# Editing a minibinder against 2-hydroxy-6-oxo-6-phenylhexa-2,4-dienoate hydrolase

The target is 2-hydroxy-6-oxo-6-phenylhexa-2,4-dienoate hydrolase from Mycobacterium.

Target sequence: MGNSLGGGTAVRFALDYPARAGRLVLMGPGGLSINLFAPDPTEGVKRLSKFSVAPTRENLEAFLRVMVYDKNLITPELVDQRFALASTPESLTATRAMGKSFAGADFEAGMMWREVYRLRQPVLLIWGREDRVNPLDGALVALKTIPRAQLHVFGQCGHWVQVEKFDEFNKLTIEFLGGGR

Starting binder sequence: GRVRVVAAAAFDPFSLLASPEEIERAEESMRKLARYVDEHGDVPPSDPEYRELLSEFVRNARGFGAIVLLRR

The two are predicted to dock like this:
């Protein structure tokens, strides 16, 4: 398991090595379209960037609260646990590198949405209706651009779909990935 | 076609906050699934053991923003 660069890495892999890539599930992916209504950068991106510059517990909590629809998921215990992990030198280095890639990165964001029409694999797009990190704005563009795409949107759900809709997400994902071709 | 599961974090802040233990559990569940497919060849999607291993992987991959299956 190497360094993860997010859904851009999964899509890039599938584009560069189509014979090696099968079905893809993308959860609230960024970079697949431009924002139509939501601000750019989004509140989620702003909060993550603020944490990377000033890595305080308060800034992490603000980011985590933006990631979810149900704020009750963001308990003090969760914030403490994730802050201990996220504030290590290695984690901060990775977060800052990712933030720099966003700030100047035509490569990651701009390149993918121009290329996803070439994806030939089945793709399941899963989105929270209230996602404030990678907004729903461009989901229909992604759906129409990716030739074999399906889209599922959860109401009352933010960016963290696999946690906020745990049972439904698991059922949908397992069914899709187990569908053969 | 034979498939393997590879978890990749889509551009997704969750991967920056995943603990080493969470990452290792996801990687181990992925390795178990891959070994099963390698040992049994063309495993049908309905195979009960394949589906259980896939379910385990999906449960352990909640810190990632994307899942892609690999083909052989």
């Amino acid at each position: 398991m190497g360094n993860s660069l997010g859904g851009g890495t999964a899509v890039r892999f599938a584009l560069d090595y189509p014979a090696r890539a099968g079905r893809l599930v993308l959860m609230g992916p960024g970079g697949l379209s431009i924002n139509l209504f939501a601000p750019d950068p989004t509140e989620g991106v702003k909060r993550l960037s603020k944490f990377s510059v000033a890595p305080t517990r308060e800034n992490l909590e603000a980011f985590l609260r933006v990631m979810v629809y149900d704020k009750n998921l963001i308990t003090p215990e969760l914030v403490d646990q994730r802050f201990a992990l996220a504030s290590t030198p290695e984690s901060l280095t990775a977060t800052r590198a990712m933030g720099k890639s966003f700030a100047g990165a035509d490569f990651e964001a701009g390149m993918m949405w121009r290329e996803v029409y070439r994806l030939r694999q089945p793709v399941l797009l899963i989105w929270g209706r209230e996602d404030r990190v990678n907004p729903l704005d461009g989901a229909l563009v992604a759906l129409k651009t990716i030739p074999r795409a399906q889209l599922h949107v959860f109401g009352q759900c933010g960016h963290w779909v696999q946690v906020e809709k745990f049972d439904e997400f698991n059922k949908l994902t397992i069914e899709f990935l187990g569908g053969g071709r | 076609g034979r498939v393997r599961v590879v978890a990749a974090a889509a551009f997704d802040p969750f991967s920056l906050l995943a603990s080493p233990e969470e990452i290792e559990r996801a990687e181990e569940s992925m390795r178990k699934l891959a070994r099963y497919v390698d040992e049994h060849g063309d495993v049908p999607p309905s195979d009960p053991e394949y589906r259980e291993l896939l379910s385990e992987f999906v449960r352990n991959a909640r810190g990632f923003g994307a899942i892609v299956l690999l083909r052989r």

All structures and outcomes here are computed rather than measured, so real binding may differ.

## Round 1: L17E and A66L

With L17E and A66L, the binder ranks worse than the starting design, which remains the baseline. Its loop residue L17 rests against target A86 and makes a backbone hydrogen bond to target R82, while A66, in its second strand, grazes target A10 and V25 to M27. The variant cannot be placed reliably. A charge in a nonpolar contact or crowding along the strand could be responsible.

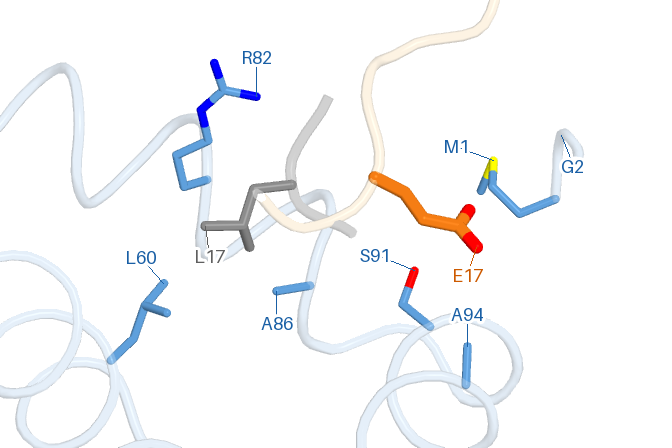
L17E near target R82 and A86, with the old side chain gray, the new one orange and target residues blue. Throughout, dashed lines are the polar contacts of just the one model drawn; the discussion ignores those that don't recur across predictions.

## Round 2: L16F and V68A

L16F and V68A leave predicted binding about the same and are not kept. In the binder's loop, the larger F16 trades target M98 for L48 and A86. In the second strand, alanine gives up valine's packing with target A10 and L24, only brushing R23 and L24. Binder F11 also gains target N3. The edits may be individually neutral, or they may cancel.

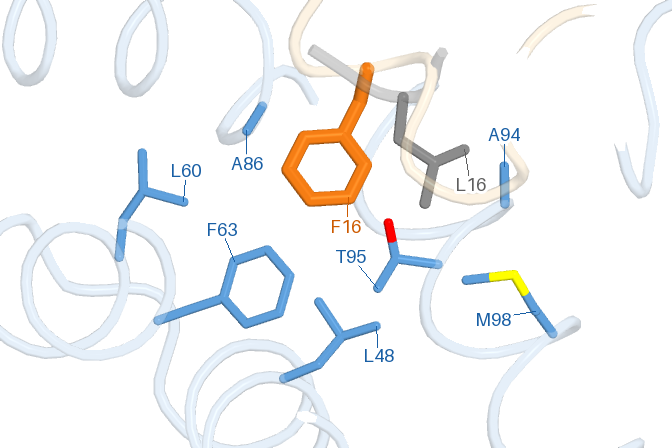
L16F among target L48, A86 and M98.

## Round 3: R62E and V68K

Combining R62E with V68K brings a large predicted loss. In the baseline, loop residue R62 hydrogen-bonds through its backbone to target Q162, and V68 sits against target A10 and L24. No dependable arrangement emerges for the variant. Lysine plausibly suits that nonpolar patch poorly, but the charge reversal at binder position 62 may matter too.

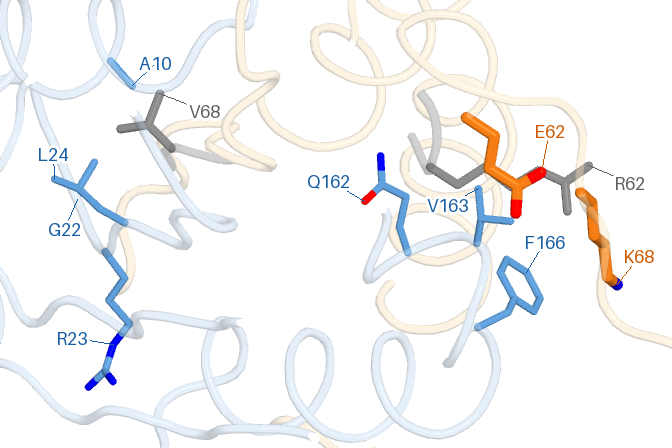
R62E and V68K with target A10, L24 and Q162.

## Round 4: L16M and G65L

The pair L16M and G65L is computed to be unfavorable. Beforehand, binder L16 contacts target M98, and G65 in the second strand pairs its backbone with target M27. The new contacts are uncertain. Methionine is a mild substitute for leucine, so one suspect is the bulk added where glycine lets two backbones meet.

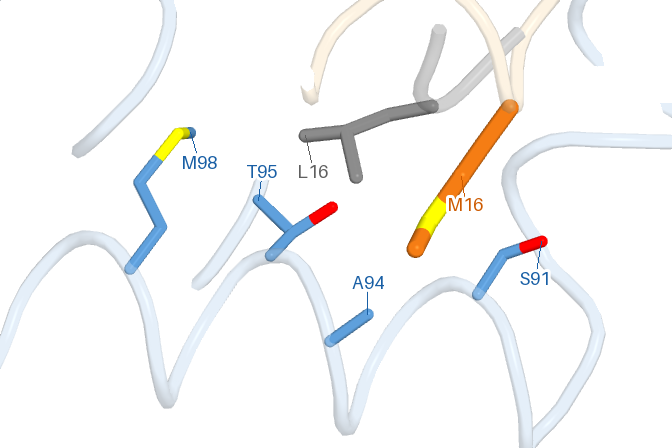
L16M beside target A94, T95 and M98.

## Round 5: L17M and L70V

Predicted binding is stronger with L17M and L70V, and both enter the baseline. Binder M17 keeps the backbone hydrogen bond to target R82 and now lies against L64 and R82 instead of A86. In the second strand, V70 contacts target F13 as leucine does, while binder R71 loses its packing with target A21. Flexible, nonpolar methionine may fit better between the target's helices, though neither edit is tested alone.

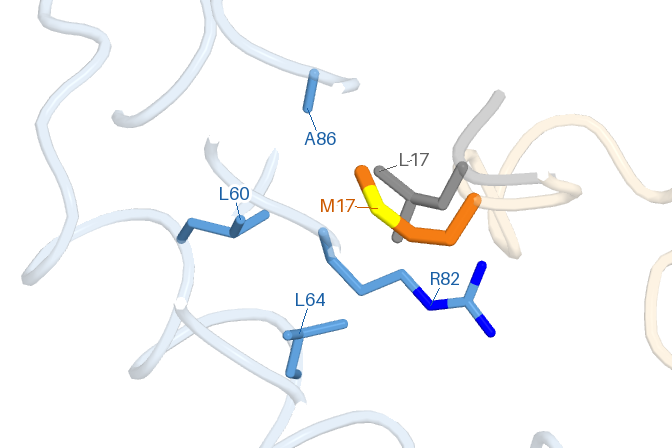
L17M with target L64, R82 and A86.

## Round 6: P13M and R71Q

P13M together with R71Q ranks worse. In the binder's loop, M13 retains target M98 and exchanges F102 for F63 and M67. In the second strand, Q71 preserves backbone bonding to target R20 and contacts G22, but loses the packing with R20 and a hydrogen bond to the A21 backbone. Binder F14 and V68 gain contacts, which the loss of proline's rigidity or arginine's reach may outweigh.

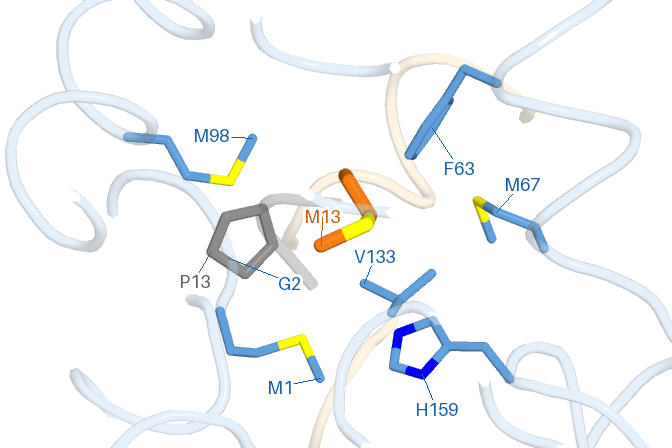
P13M near target F63, M67 and M98.

## Round 7: F11M and A66M

F11M and A66M make predicted binding far weaker. Both baseline residues make only light contact: F11, in the first strand, with target L5 and G6, and A66 with target G6, G7, A10 and V25 to M27. The variant has no trustworthy placement. As with A66L, a larger side chain may not fit at position 66, although both attempts include a second edit.

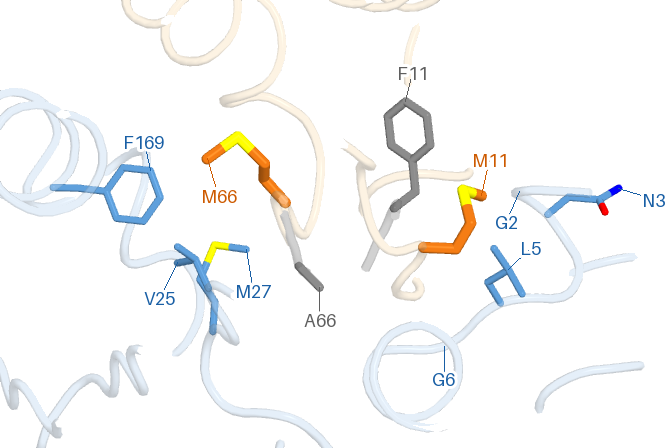
F11M and A66M with target L5, G6, V25 and M27.

## Round 8: E22M and F64T

The design carrying E22M and F64T ranks far worse. E22, in the binder's first helix, forms a salt bridge with target R82, and loop residue F64 makes a backbone hydrogen bond to target Q162. How the variant sits is unclear. Methionine cannot form the salt bridge, and branched threonine might reshape the loop, so either could contribute.

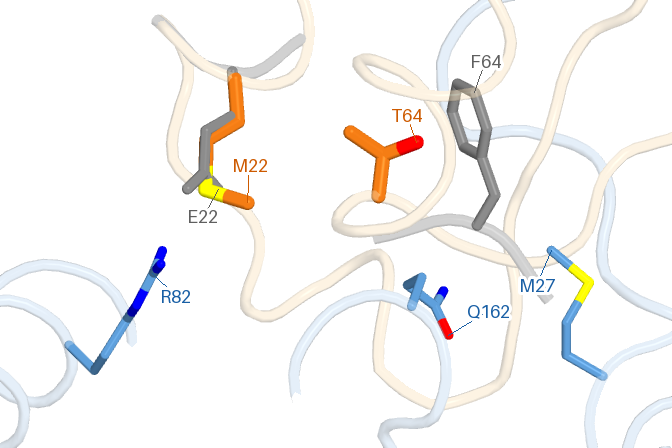
F64T and E22M near target M27, R82 and Q162, with the variant laid onto the earlier design's pose.

## Round 9: V3W

On its own, V3W gives a predicted loss. Binder loop residue V3 has no consistent target contact, whereas tryptophan reaches target A21 and G22. Elsewhere, binder A10 loses target G6, and hydrogen bonds disappear between binder D12 and target H159 and between binder R71 and target A21. The bulky ring appears to gain its contact by shifting the binder away from others.

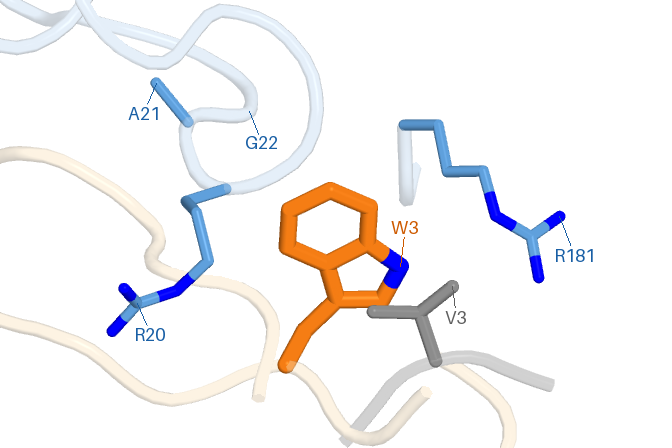
V3W beside target A21 and G22, with the old binder laid onto the new pose.

## Round 10: G63S and I67L

G63S with I67L is computed to be unfavorable. In the binder's loop, serine skims target R82 and Q162, where glycine has no lasting contact. In the second strand, L67 maintains backbone pairing with target V25 but loses isoleucine's packing against M27. Binder M17 gains target L85. Isoleucine's branching near the backbone suits strands, which may explain the result, but serine's part is unresolved.

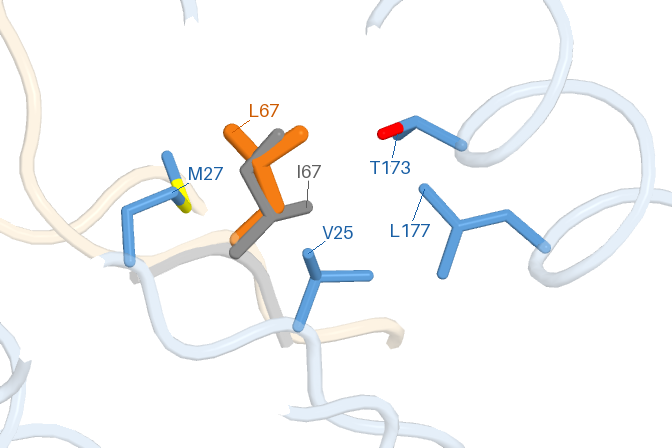
I67L with target V25, M27 and L177.

## Round 11: L16Y

L16Y ranks about level with the baseline and is not adopted. Leucine contacts target F63, while tyrosine lies against target R82, W160 and V163. Meanwhile, binder R62 loses its backbone hydrogen bond to target W160 and its contact with V163. The ring seems to replace existing interactions without adding much.

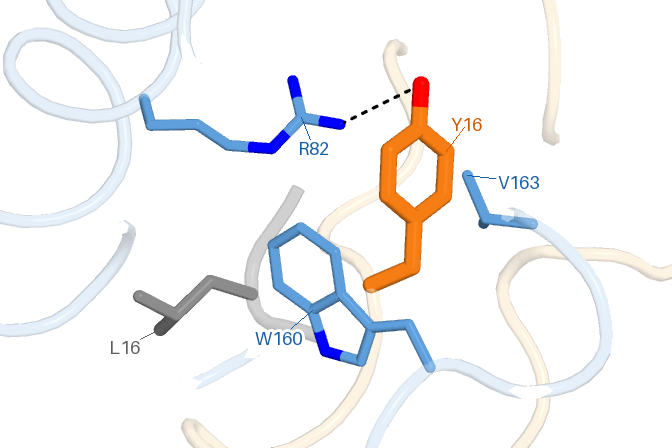
L16Y among target R82, W160 and V163, with the old binder laid onto the new pose.

## Round 12: A9G and G63Y

A9G and G63Y yield a predicted gain and are carried forward. In the first strand, G9 gives up alanine's faint contact with target L5. Binder Y63, replacing a glycine with no regular partner, hydrogen-bonds to target R82 and leans on W160. Binder S19 also picks up target L85. Tyrosine's hydroxyl and ring suit this mixed polar and aromatic site, making it a plausible contributor, but A9G may help too.

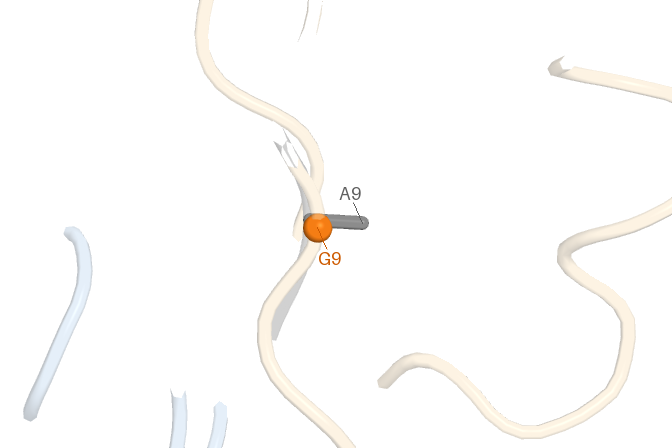
A9G, with no target residue close enough to be drawn.

## Round 13: G65P

Predicted binding is far weaker with G65P. Proline retains a backbone hydrogen bond with target M27 and adds contact with G6. However, binder I67 loses target M27, binder D12 loses its hydrogen bond to target H159, and the contacts of binder P45 and R62 change. Proline restricts the backbone and lacks an amide hydrogen, so it probably distorts this strand.

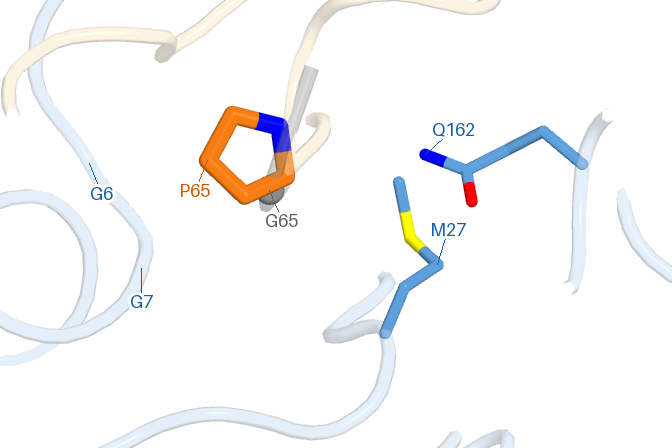
G65P near target G6 and M27.

## Round 14: F11D and V68I

Introducing F11D and V68I makes the design rank worse. Binder I68 contacts target F13 and L24 just as valine does. D11, like phenylalanine, only grazes target G6, and it also brushes M98. Binder A8 and G9 gain interactions around target L5, while binder M17 loses target L60. These contacts do not clearly explain the loss.

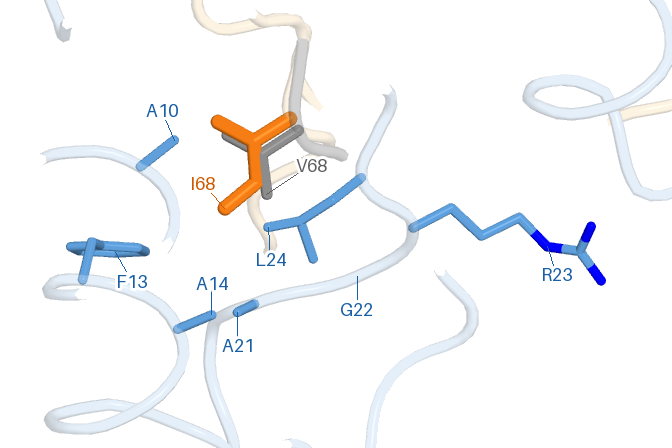
V68I beside target F13 and L24.

## Round 15: P45V

P45V is computed to be favorable and joins the baseline. In this binder loop, proline rests on target G180, whereas valine makes only glancing contact with G178 and G179. Binder A61 gains a backbone hydrogen bond to target Q162, and binder S19 loses target L85. Local packing does not explain the gain; freeing the loop from proline may let the binder settle differently.

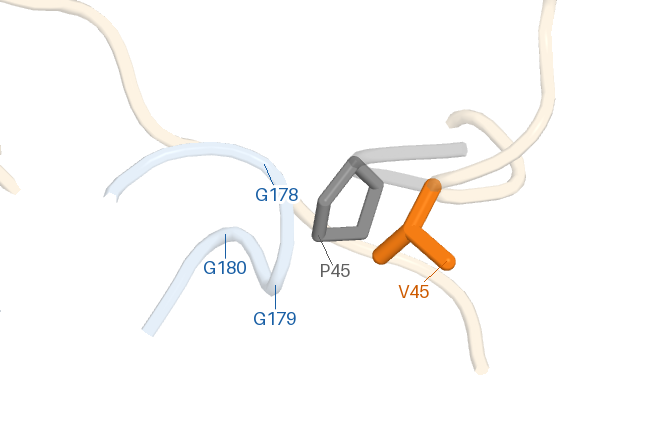
P45V with target G178, G179 and G180.

## Round 16: F11D and L16R

Pairing F11D with L16R produces a large predicted loss. Binder F11 now pairs its backbone with target L5, while D11 only skims target L5 to T9 and M98. Binder position 16 moves from target L48 to A94. Despite some new contacts elsewhere, binder A10, D12 and F14 lose their interactions with target G6, H159 and L48, respectively. Charges in this largely nonpolar region may displace the loop.

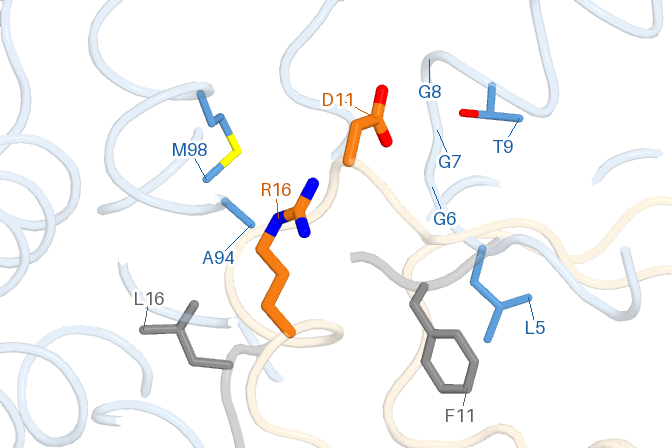
F11D and L16R near target L5, G6, A94 and M98, with the old binder laid onto the new pose.

## The resulting design

The best design carries A9G, L17M, P45V, G63Y and L70V. It ranks far better than the start, and its interface is predicted with confidence.

Final binder sequence: GRVRVVAAGAFDPFSLMASPEEIERAEESMRKLARYVDEHGDVPVSDPEYRELLSEFVRNARYFGAIVLVRR

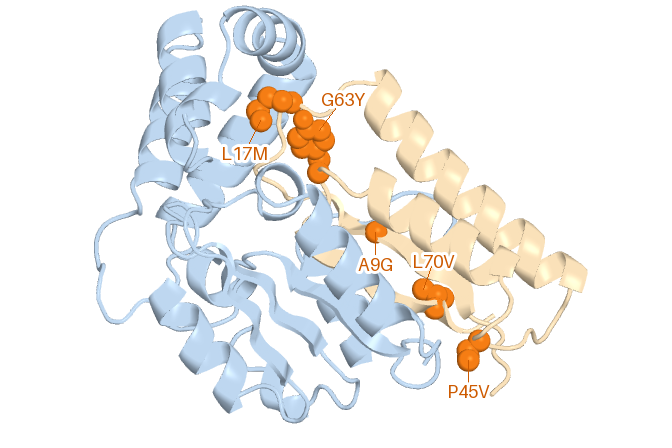
The whole final complex, with the target pale blue, the binder pale orange and side chains that differ from the start as orange spheres.

## What this target wants from a binder

The predictions favor a binder strand whose G65, I67, L69 and R71 pair with the target backbone between R20 and M27. Small residues appear preferred at 65 and 66, isoleucine at 67, and valines at 68 and 70 beside target F13.

In the modelled complex, binder G9 and F11 pair with target L5, and binder D12 hydrogen-bonds to target H159. Nonpolar P13, F14, L16 and M17 cover the target's helices, with aromatic rings tolerated at 16. Target R82 is met by binder M17, acidic E22 and Y63, and target Q162 by the backbone of binder residues 61, 62 and 64. Binder L54 and V58 add nonpolar contact around target I174 and L177, and valine is favored over proline at binder position 45.

The predictions disfavor proline at binder position 65 and tryptophan at 3. Paired edits suggest, less firmly, avoiding charges at 11, 16, 17 and 68, bulk at 65 and 66, and replacement of P13, E22, R62, F64 or R71.